Q: The target is a DUF4468 domain-containing protein from Vibrio, possibly a single domain of it: MFIKRFLISLLFVYSSTSSAIVNKIKLDNNVYLSIENQTVEYYPYSLNIKTEEETIKVDQYPEEGGKPVFNGMAVIKSEDKSVILVQFYWKVKHADIDGLEYQTYSYRYDGNNVFINENLNKEKALSGFKGCYYDIDGLCEESLYSYDTIDKIKQYIKGLYL

The starting design is an 89-residue minibinder: MKLEYEAYDSSRREHYPLDLEIDGDKATIKYKGKTYTDEYDENASDHYLYRQVDEDGVAFYLDKDGIIYVLDVDKANKQAKLLIFRPKR

Co-folded model of the target and the binder:
């Protein structure tokens, strides 16, 4: 009686599909960029290039006192290269600090490859802390960060190049 | 006791150093070319050292796991950056 083994094999196949796509954008014909969960210690998310034939990891995003929260991904297209923007935040709460640390990762796509954009990554507007730090009297000193969405980051970057 | 720390800002791809020296009930932190001396309490319940944001715009928090949190504030622009320092290896 071996008919029931087939059903067990089907259950194992379905249970092996564990990767979750957080976000996906099209870069080119049959070329996609995706944010995906991964099982790498201290790096819960990856950035991958996906084609018909393969998936290639471009980058990964760390835990920083907690799990990062994906906040958006955008592309600014141009004639010969595109700027890719990926924003995360981390919730931070300890002692007298309570808020969100935002970080934006930038990349360049030249029609063939995705590269880390090291100069653009250093723009002050691409990261910041939004929240409170409390003084000795328990009063919140507010830290401001206005680029807390990917659309605001996108508008800022367009202003640098135009 | 002297410890070298490092924070990695992964979005900027930048490493920031910090030196910690503990001598009895005092801790000395060297960060961005400045030196800070604060009380160190090995018997505290939740942190070994805590320094609120000062006139230099810097706060330090050394937790029981040996992690140093640094808040670096630009008071003129009401902006801040949080850096998480771990012992260098």
């Amino acid at each position: 009686m071996f008919i029931k083994r087939f059903l067990i094999s089907l259950l194992f196949v379905y249970s092996s599909t564990s990767s979750a796509i957080v976000n996906k954008i099209k870069l080119d014909n049959n070329v996609y960029l995706s944010i995906e969960n991964q099982t790498v210690e201290y790096y819960p998310y990856s950035l991958n290039i996906k084609t018909e034939e393969e998936t290639i990891k471009v980058d990964q995003y760390p835990e920083e006192g907690g799990k990062p929260v994906f906040n958006g991904m955008a592309v600014i297209k141009s004639e010969d290269k595109s700027v890719i923007l990926v924003q995360f935040y981390w919730k931070v709460k300890h002692a007298d600090i309570d808020g969100l640390e935002y970080q934006t990762y930038s990349y360049r796509y030249d029609g063939n490859n995705v590269f880390i954009n090291e100069n653009l990554n250093k723009e002050k507007a691409l990261s910041g802390f939004k929240g409170c730090y409390y003084d000795i009297d328990g009063l919140c000193e507010e830290s401001l960060y206005s680029y807390d969405t990917i659309d605001k980051i996108k508008q800022y970057i367009k202003g640098l190049y135009l | 006791m002297k410890l070298e720390y490092e924070a990695y800002d992964s979005s900027r791809r930048e490493h920031y150093p910090l030196d910690l020296e503990i001598d009895g009930d005092k801790a000395t932190i060297k960060y961005k070319g400045k030196t800070y001396t604060d009380e160190y309490d090995e018997n505290a319940s939740d942190h070994y050292l805590y320094r609120q944001v000062d006139e230099d715009g810097v706060a330090f928090y050394l937790d029981k796991d040996g992690i140093i949190y640094v808040l670096d504030v630009d008071k003129a622009n009401k902006q801040a950056k949080l850096l998480i320092f771990r012992p260098k290896r």

Where do they meet?

A: Binder residues 10 to 14 lie against target Asp59, Gln103, Tyr105, Asn121 and Lys122. The binder's last three strands cover target His94, Ile97, Phe129 and Tyr133, with backbone hydrogen bonds alongside. All structures and outcomes here are computed predictions, untested by experiment.

Q: Does R51P weaken or strengthen binding?

A: It is predicted to weaken it. Neither side chain steadily touches the target from this loop, but the pose shifts and binder Arg12 leaves target Lys122. The contacts don't reveal why.

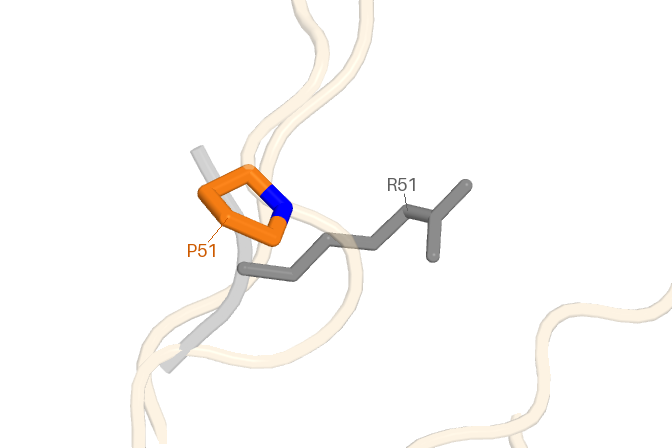
R51P, with the old binder laid onto the new pose and no target residue nearby; close-ups show old side chains gray, new ones orange and target residues blue. The close-ups each come from a single predicted structure, whose polar contacts are dashed; only those that persist from model to model count as bonds in the text.

Q: Following S11P/K78M, how does the binder compare with the running best?

A: Modelled binding is worse. In its loop, Pro11 still packs against target Gln103 and Tyr105 but lacks serine's hydroxyl and loses the hydrogen bond to Gln103. On the last strand, Met78 loses a backbone bond to target Leu144. Either loss could matter.

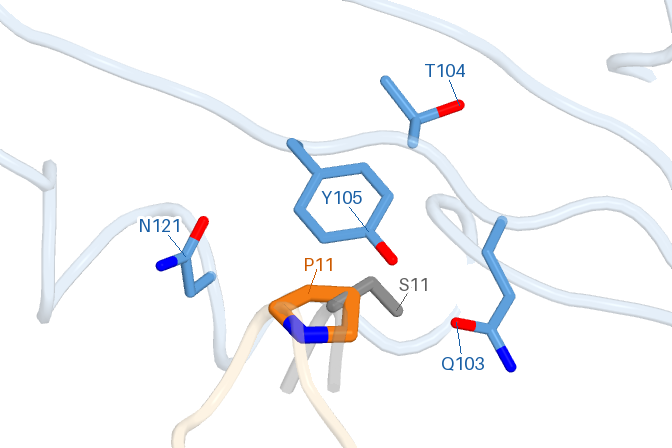
S11P beside target Gln103, Tyr105 and Asn121.

Q: True or false: R12K changes binding very little.

A: False; predicted binding deteriorates. Binder Arg12 packs against target Lys122 and hydrogen-bonds to Ser127, while lysine makes no steady contact. This loop position probably needs arginine's reach and broad hydrogen-bonding tip, beyond charge alone.

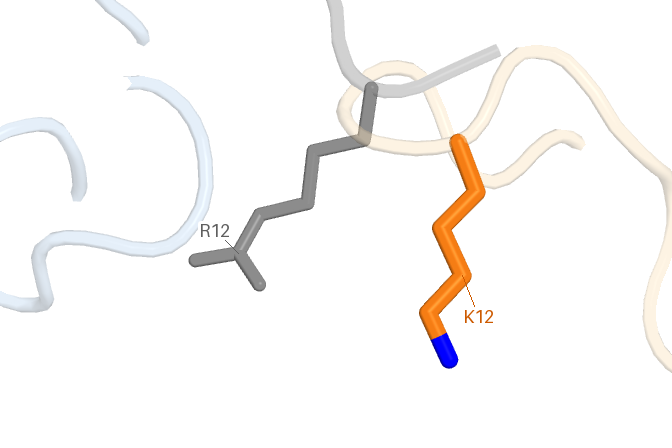
R12K, with the old binder laid onto the new pose and no target residue nearby.

Q: Is L71V/L82F bad news for binding?

A: Yes, very bad in the prediction, which finds no reliable pose. Both leucines sit on binder strands, Leu71 against target Ile97, Phe129 and Tyr133, and Leu82 against Val92. Valine may fall short, or phenylalanine may crowd this hydrophobic patch.

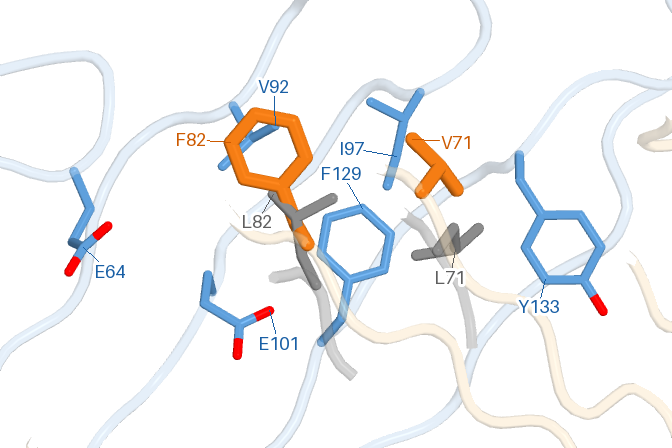
L71V/L82F near target Val92, Ile97, Phe129 and Tyr133.

Q: Does R51P/R86Y strengthen binding or weaken it?

A: Computed binding strengthens, making this the running best. Pro51 now packs against target Asp96, while Tyr86, on the last strand, trades a salt bridge with target Glu64 for a glancing touch. Binder Tyr61 and Tyr69 gain packing on target Ile97. Since R51P alone fares worse, the gain presumably needs Tyr86, by itself or with the proline.

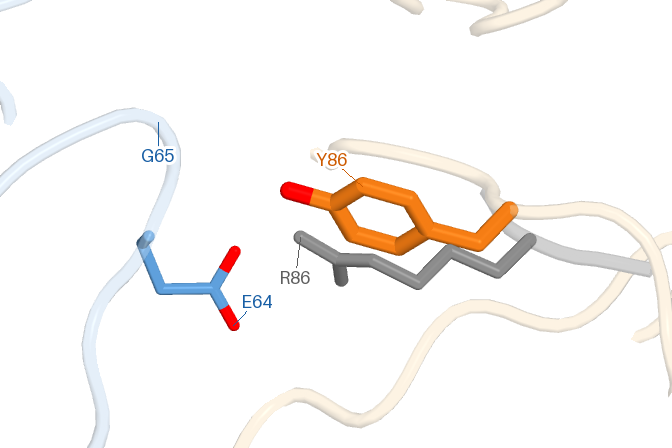
R86Y beside target Glu64 and Gly65.

Q: How does S11Y/K81L compare with the running best?

A: It is predicted to bind far worse, with no trustworthy pose. Tyrosine may be too bulky where binder Ser11 meets target Gln103 and Tyr105. Leucine cannot replace the last strand's Lys81 in its salt bridge to target Glu101 or hydrogen bond to Ser127.

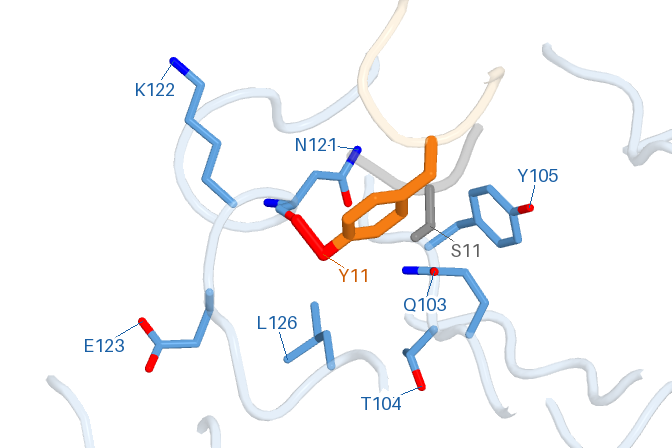
S11Y near target Gln103, Tyr105 and Asn121.

Q: True or false: R13K/I84P makes little difference.

A: False; modelled binding deteriorates sharply. Lys13 keeps the salt bridge to target Asp59, and Pro84 still touches target Glu64. However, the pose shifts, and binder Ser11 and Arg12 lose hydrogen bonds. Proline may distort the last strand, though neither edit is isolated.

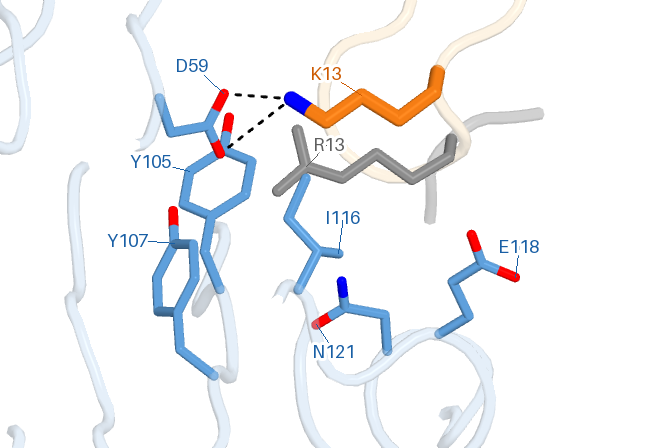
R13K near target Asp59 and Ile116.

Q: Does D9L/A80G spell trouble?

A: Yes, predicted binding is far worse, and no pose is dependable. Binder Asp9, on the first strand, only grazes target Gln103, whereas Ala80's backbone bonds to target Phe129 and Ser143. Glycine might loosen that pairing, but Leu9 could also contribute.

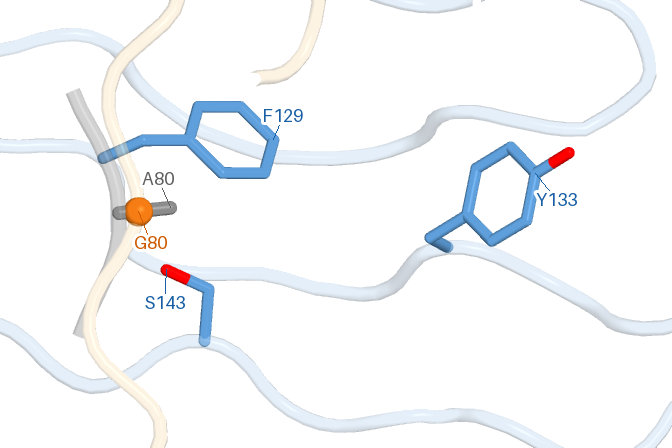
A80G near target Phe129, Tyr133 and Ser143.

Q: Does D74Y weaken or strengthen binding?

A: It strengthens predicted binding and joins the running best. This strand position exchanges a salt bridge with target Lys124 for packing against it. An aromatic ring against lysine's long side chain plausibly offers more than an exposed charge pair.

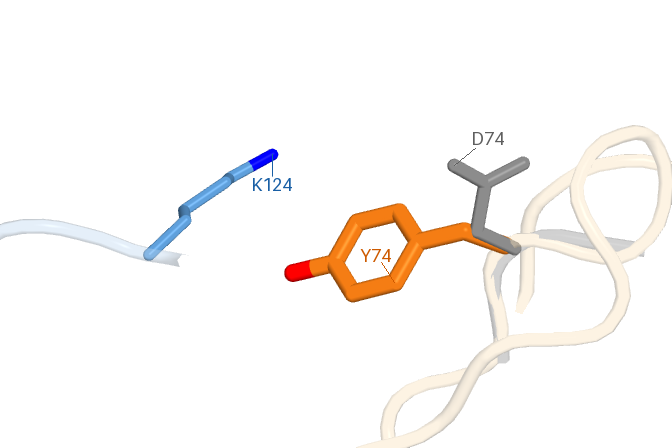
D74Y beside target Lys124.

Q: Following D46K, how does the binder compare?

A: It is expected to bind comparably, so the edit is not kept. Binder Asp46 has no steady contact from its loop, while lysine forms a salt bridge with target Asp96. The cost of displacing water may cancel the benefit.

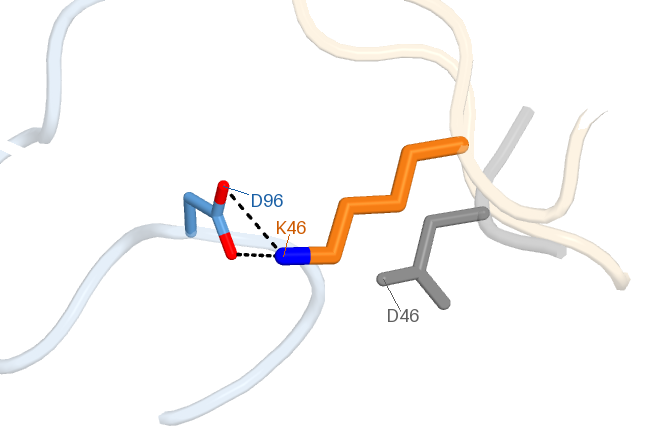
D46K beside target Asp96.

Q: True or false: E14N changes binding very little.

A: False; computed binding falls steeply. Binder Glu14, on the second strand, packs against target Lys122 and forms a salt bridge with it. Shorter, neutral asparagine does neither, and binder Ser11 also loses target Gln103 and Tyr105. The charge pair seems to steady this whole stretch.

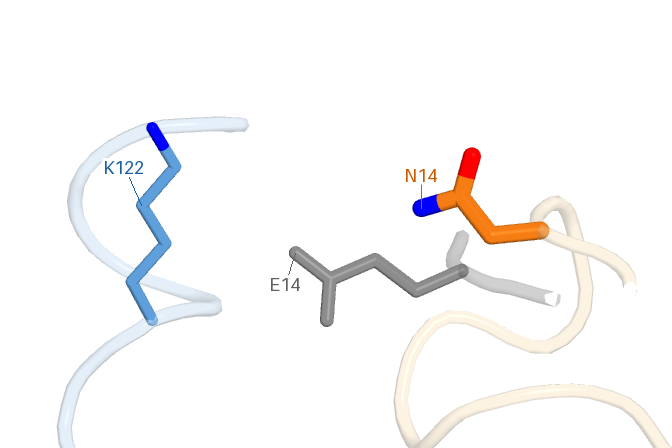
E14N beside target Lys122.

Q: Is Y61N/Q79F bad news?

A: Yes, predicted binding is much worse. From its strand, binder Tyr61 packs on target Asp96, Ile97 and Tyr133 and hydrogen-bonds to Tyr134's backbone. Asparagine offers just a hydrogen bond to Asp96. Phe79 reaches target Tyr147, where glutamine brushes Ser143 and Leu144, and binder Lys78 loses Leu144. Either edit could be responsible.

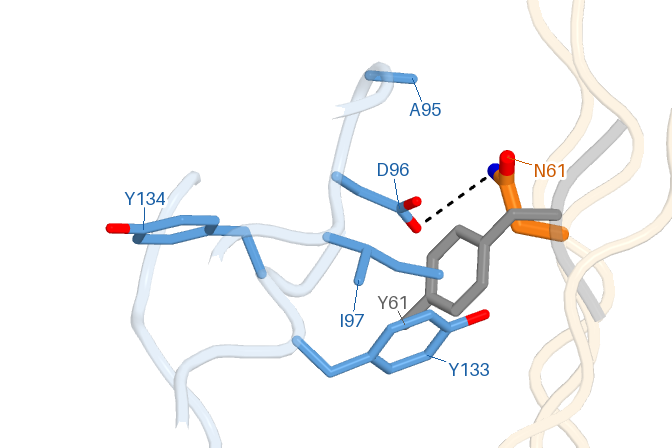
Y61N near target Asp96, Ile97, Tyr133 and Tyr134.

Q: Does Q52K strengthen or weaken binding?

A: Neither; modelled binding is steady, and the edit is dropped. In the running best this loop position has no lasting target contact, and lysine adds none.

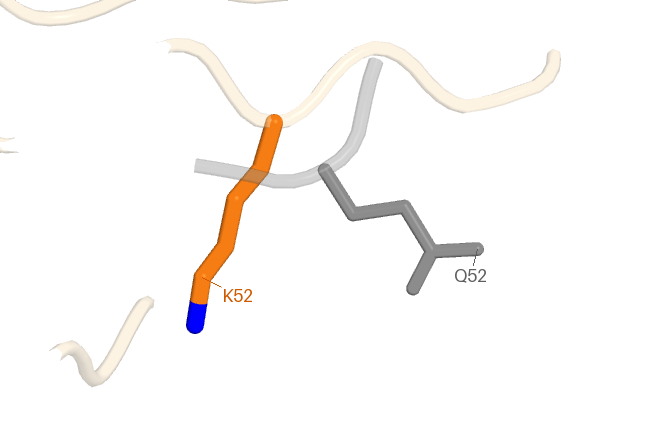
Q52K, with no target residue close enough to draw.

Q: How does S11T compare with the running best?

A: Its predicted binding is worse. Threonine keeps the hydrogen bond to target Gln103 but loses the backbone bond to Asn121. The salt bridges from binder Glu14 and Lys81 also disappear. The extra methyl may nudge a closely fitted loop.

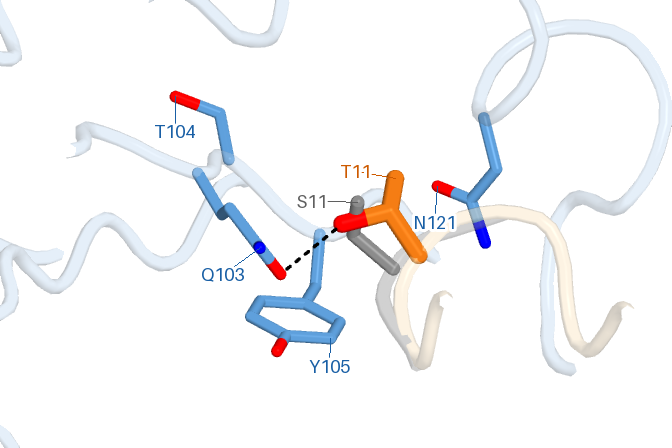
S11T beside target Gln103, Tyr105 and Asn121.

Q: True or false: S11T/K32D leaves binding much the same.

A: False; computed binding deteriorates greatly. Thr11 keeps both hydrogen bonds this time, yet binder Glu14 again loses its salt bridge, and Tyr61 leaves target Tyr133. K32D appears to add harm, which its own contacts don't explain: neither side chain steadily touches the target from that loop.

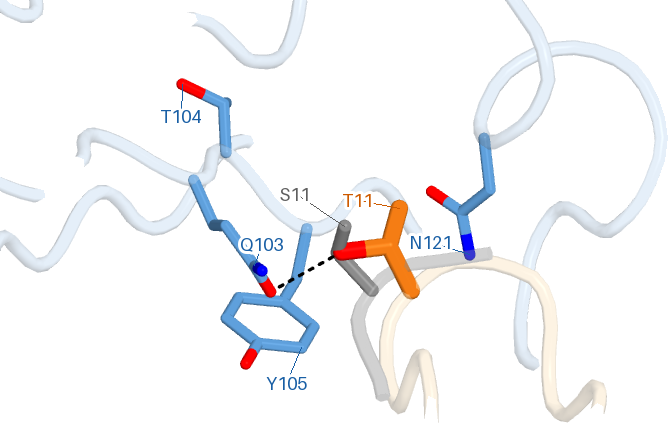
S11T, from the paired edits, near target Gln103, Tyr105 and Asn121.

Q: Is R13K/Y61R bad news for the binder?

A: Yes, binding is predicted to be far worse, without a credible pose. Arg61 puts charge where tyrosine meets target Ile97 and Tyr133, a likely mismatch. Lys13 can reach target Asp59 in an earlier trial, but its share here is unknown.

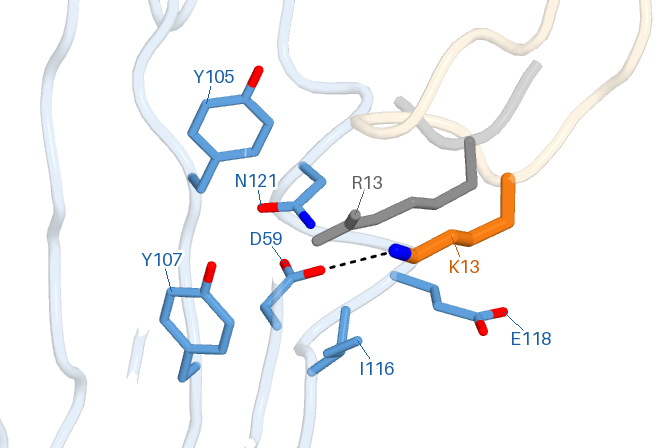
R13K, from this pair, near target Asp59 and Ile116.

Q: Does R13M weaken or strengthen binding?

A: It greatly weakens modelled binding. On the second strand, methionine preserves arginine's packing against target Ile116 but cannot form the salt bridge to Asp59. Binder Glu14's salt bridge goes too. Positive charge here appears important.

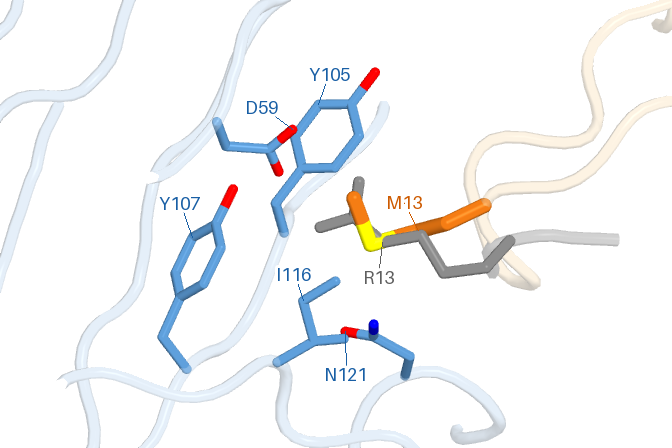
R13M near target Asp59 and Ile116.

Q: Following Y61W/A80T, how does the binder compare?

A: Predicted binding is far worse, and the pose is uncertain. Tryptophan is larger and lacks tyrosine's hydroxyl for bonding to target Tyr134's backbone. Branched threonine may crowd the backbone pairing with target Phe129. Their effects cannot be separated.

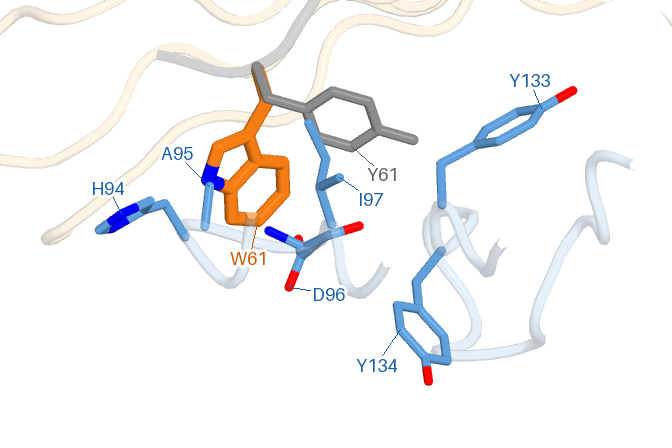
Y61W, laid onto the earlier design's pose, near target Ile97, Tyr133 and Tyr134.

Q: Which design is best overall?

A: The one carrying R51P/D74Y/R86Y, which has a confidently modelled interface and is predicted to bind far better than the start: MKLEYEAYDSSRREHYPLDLEIDGDKATIKYKGKTYTDEYDENASDHYLYPQVDEDGVAFYLDKDGIIYVLDVYKANKQAKLLIFYPKR

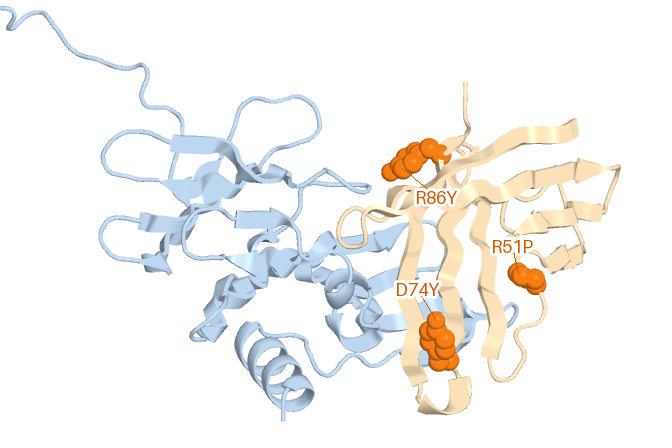
The final complex, with the target pale blue, the binder pale orange and changed side chains as orange spheres.

Q: What does this target want from a binder?

A: The predictions favor a precise polar stretch on the binder: small Ser11 at target Gln103, Arg12 reaching Ser127, Arg13 opposite Asp59 and acidic Glu14 opposite Lys122. They also favor an aromatic ring at binder position 74 against target Lys124, and Pro51 together with Tyr86.

On evidence from paired edits only, they favor keeping binder Tyr61 and Leu71 on target Ile97 and Tyr133, Leu82 on Val92, Ala80 paired with Phe129, and Lys81 opposite Glu101.

Avoid enlarging binder position 11, shortening 12 or neutralizing 13 or 14, and be wary of resizing the hydrophobic contacts or putting proline in the last strand. Added lysines at binder positions 46 and 52 bring no predicted gain.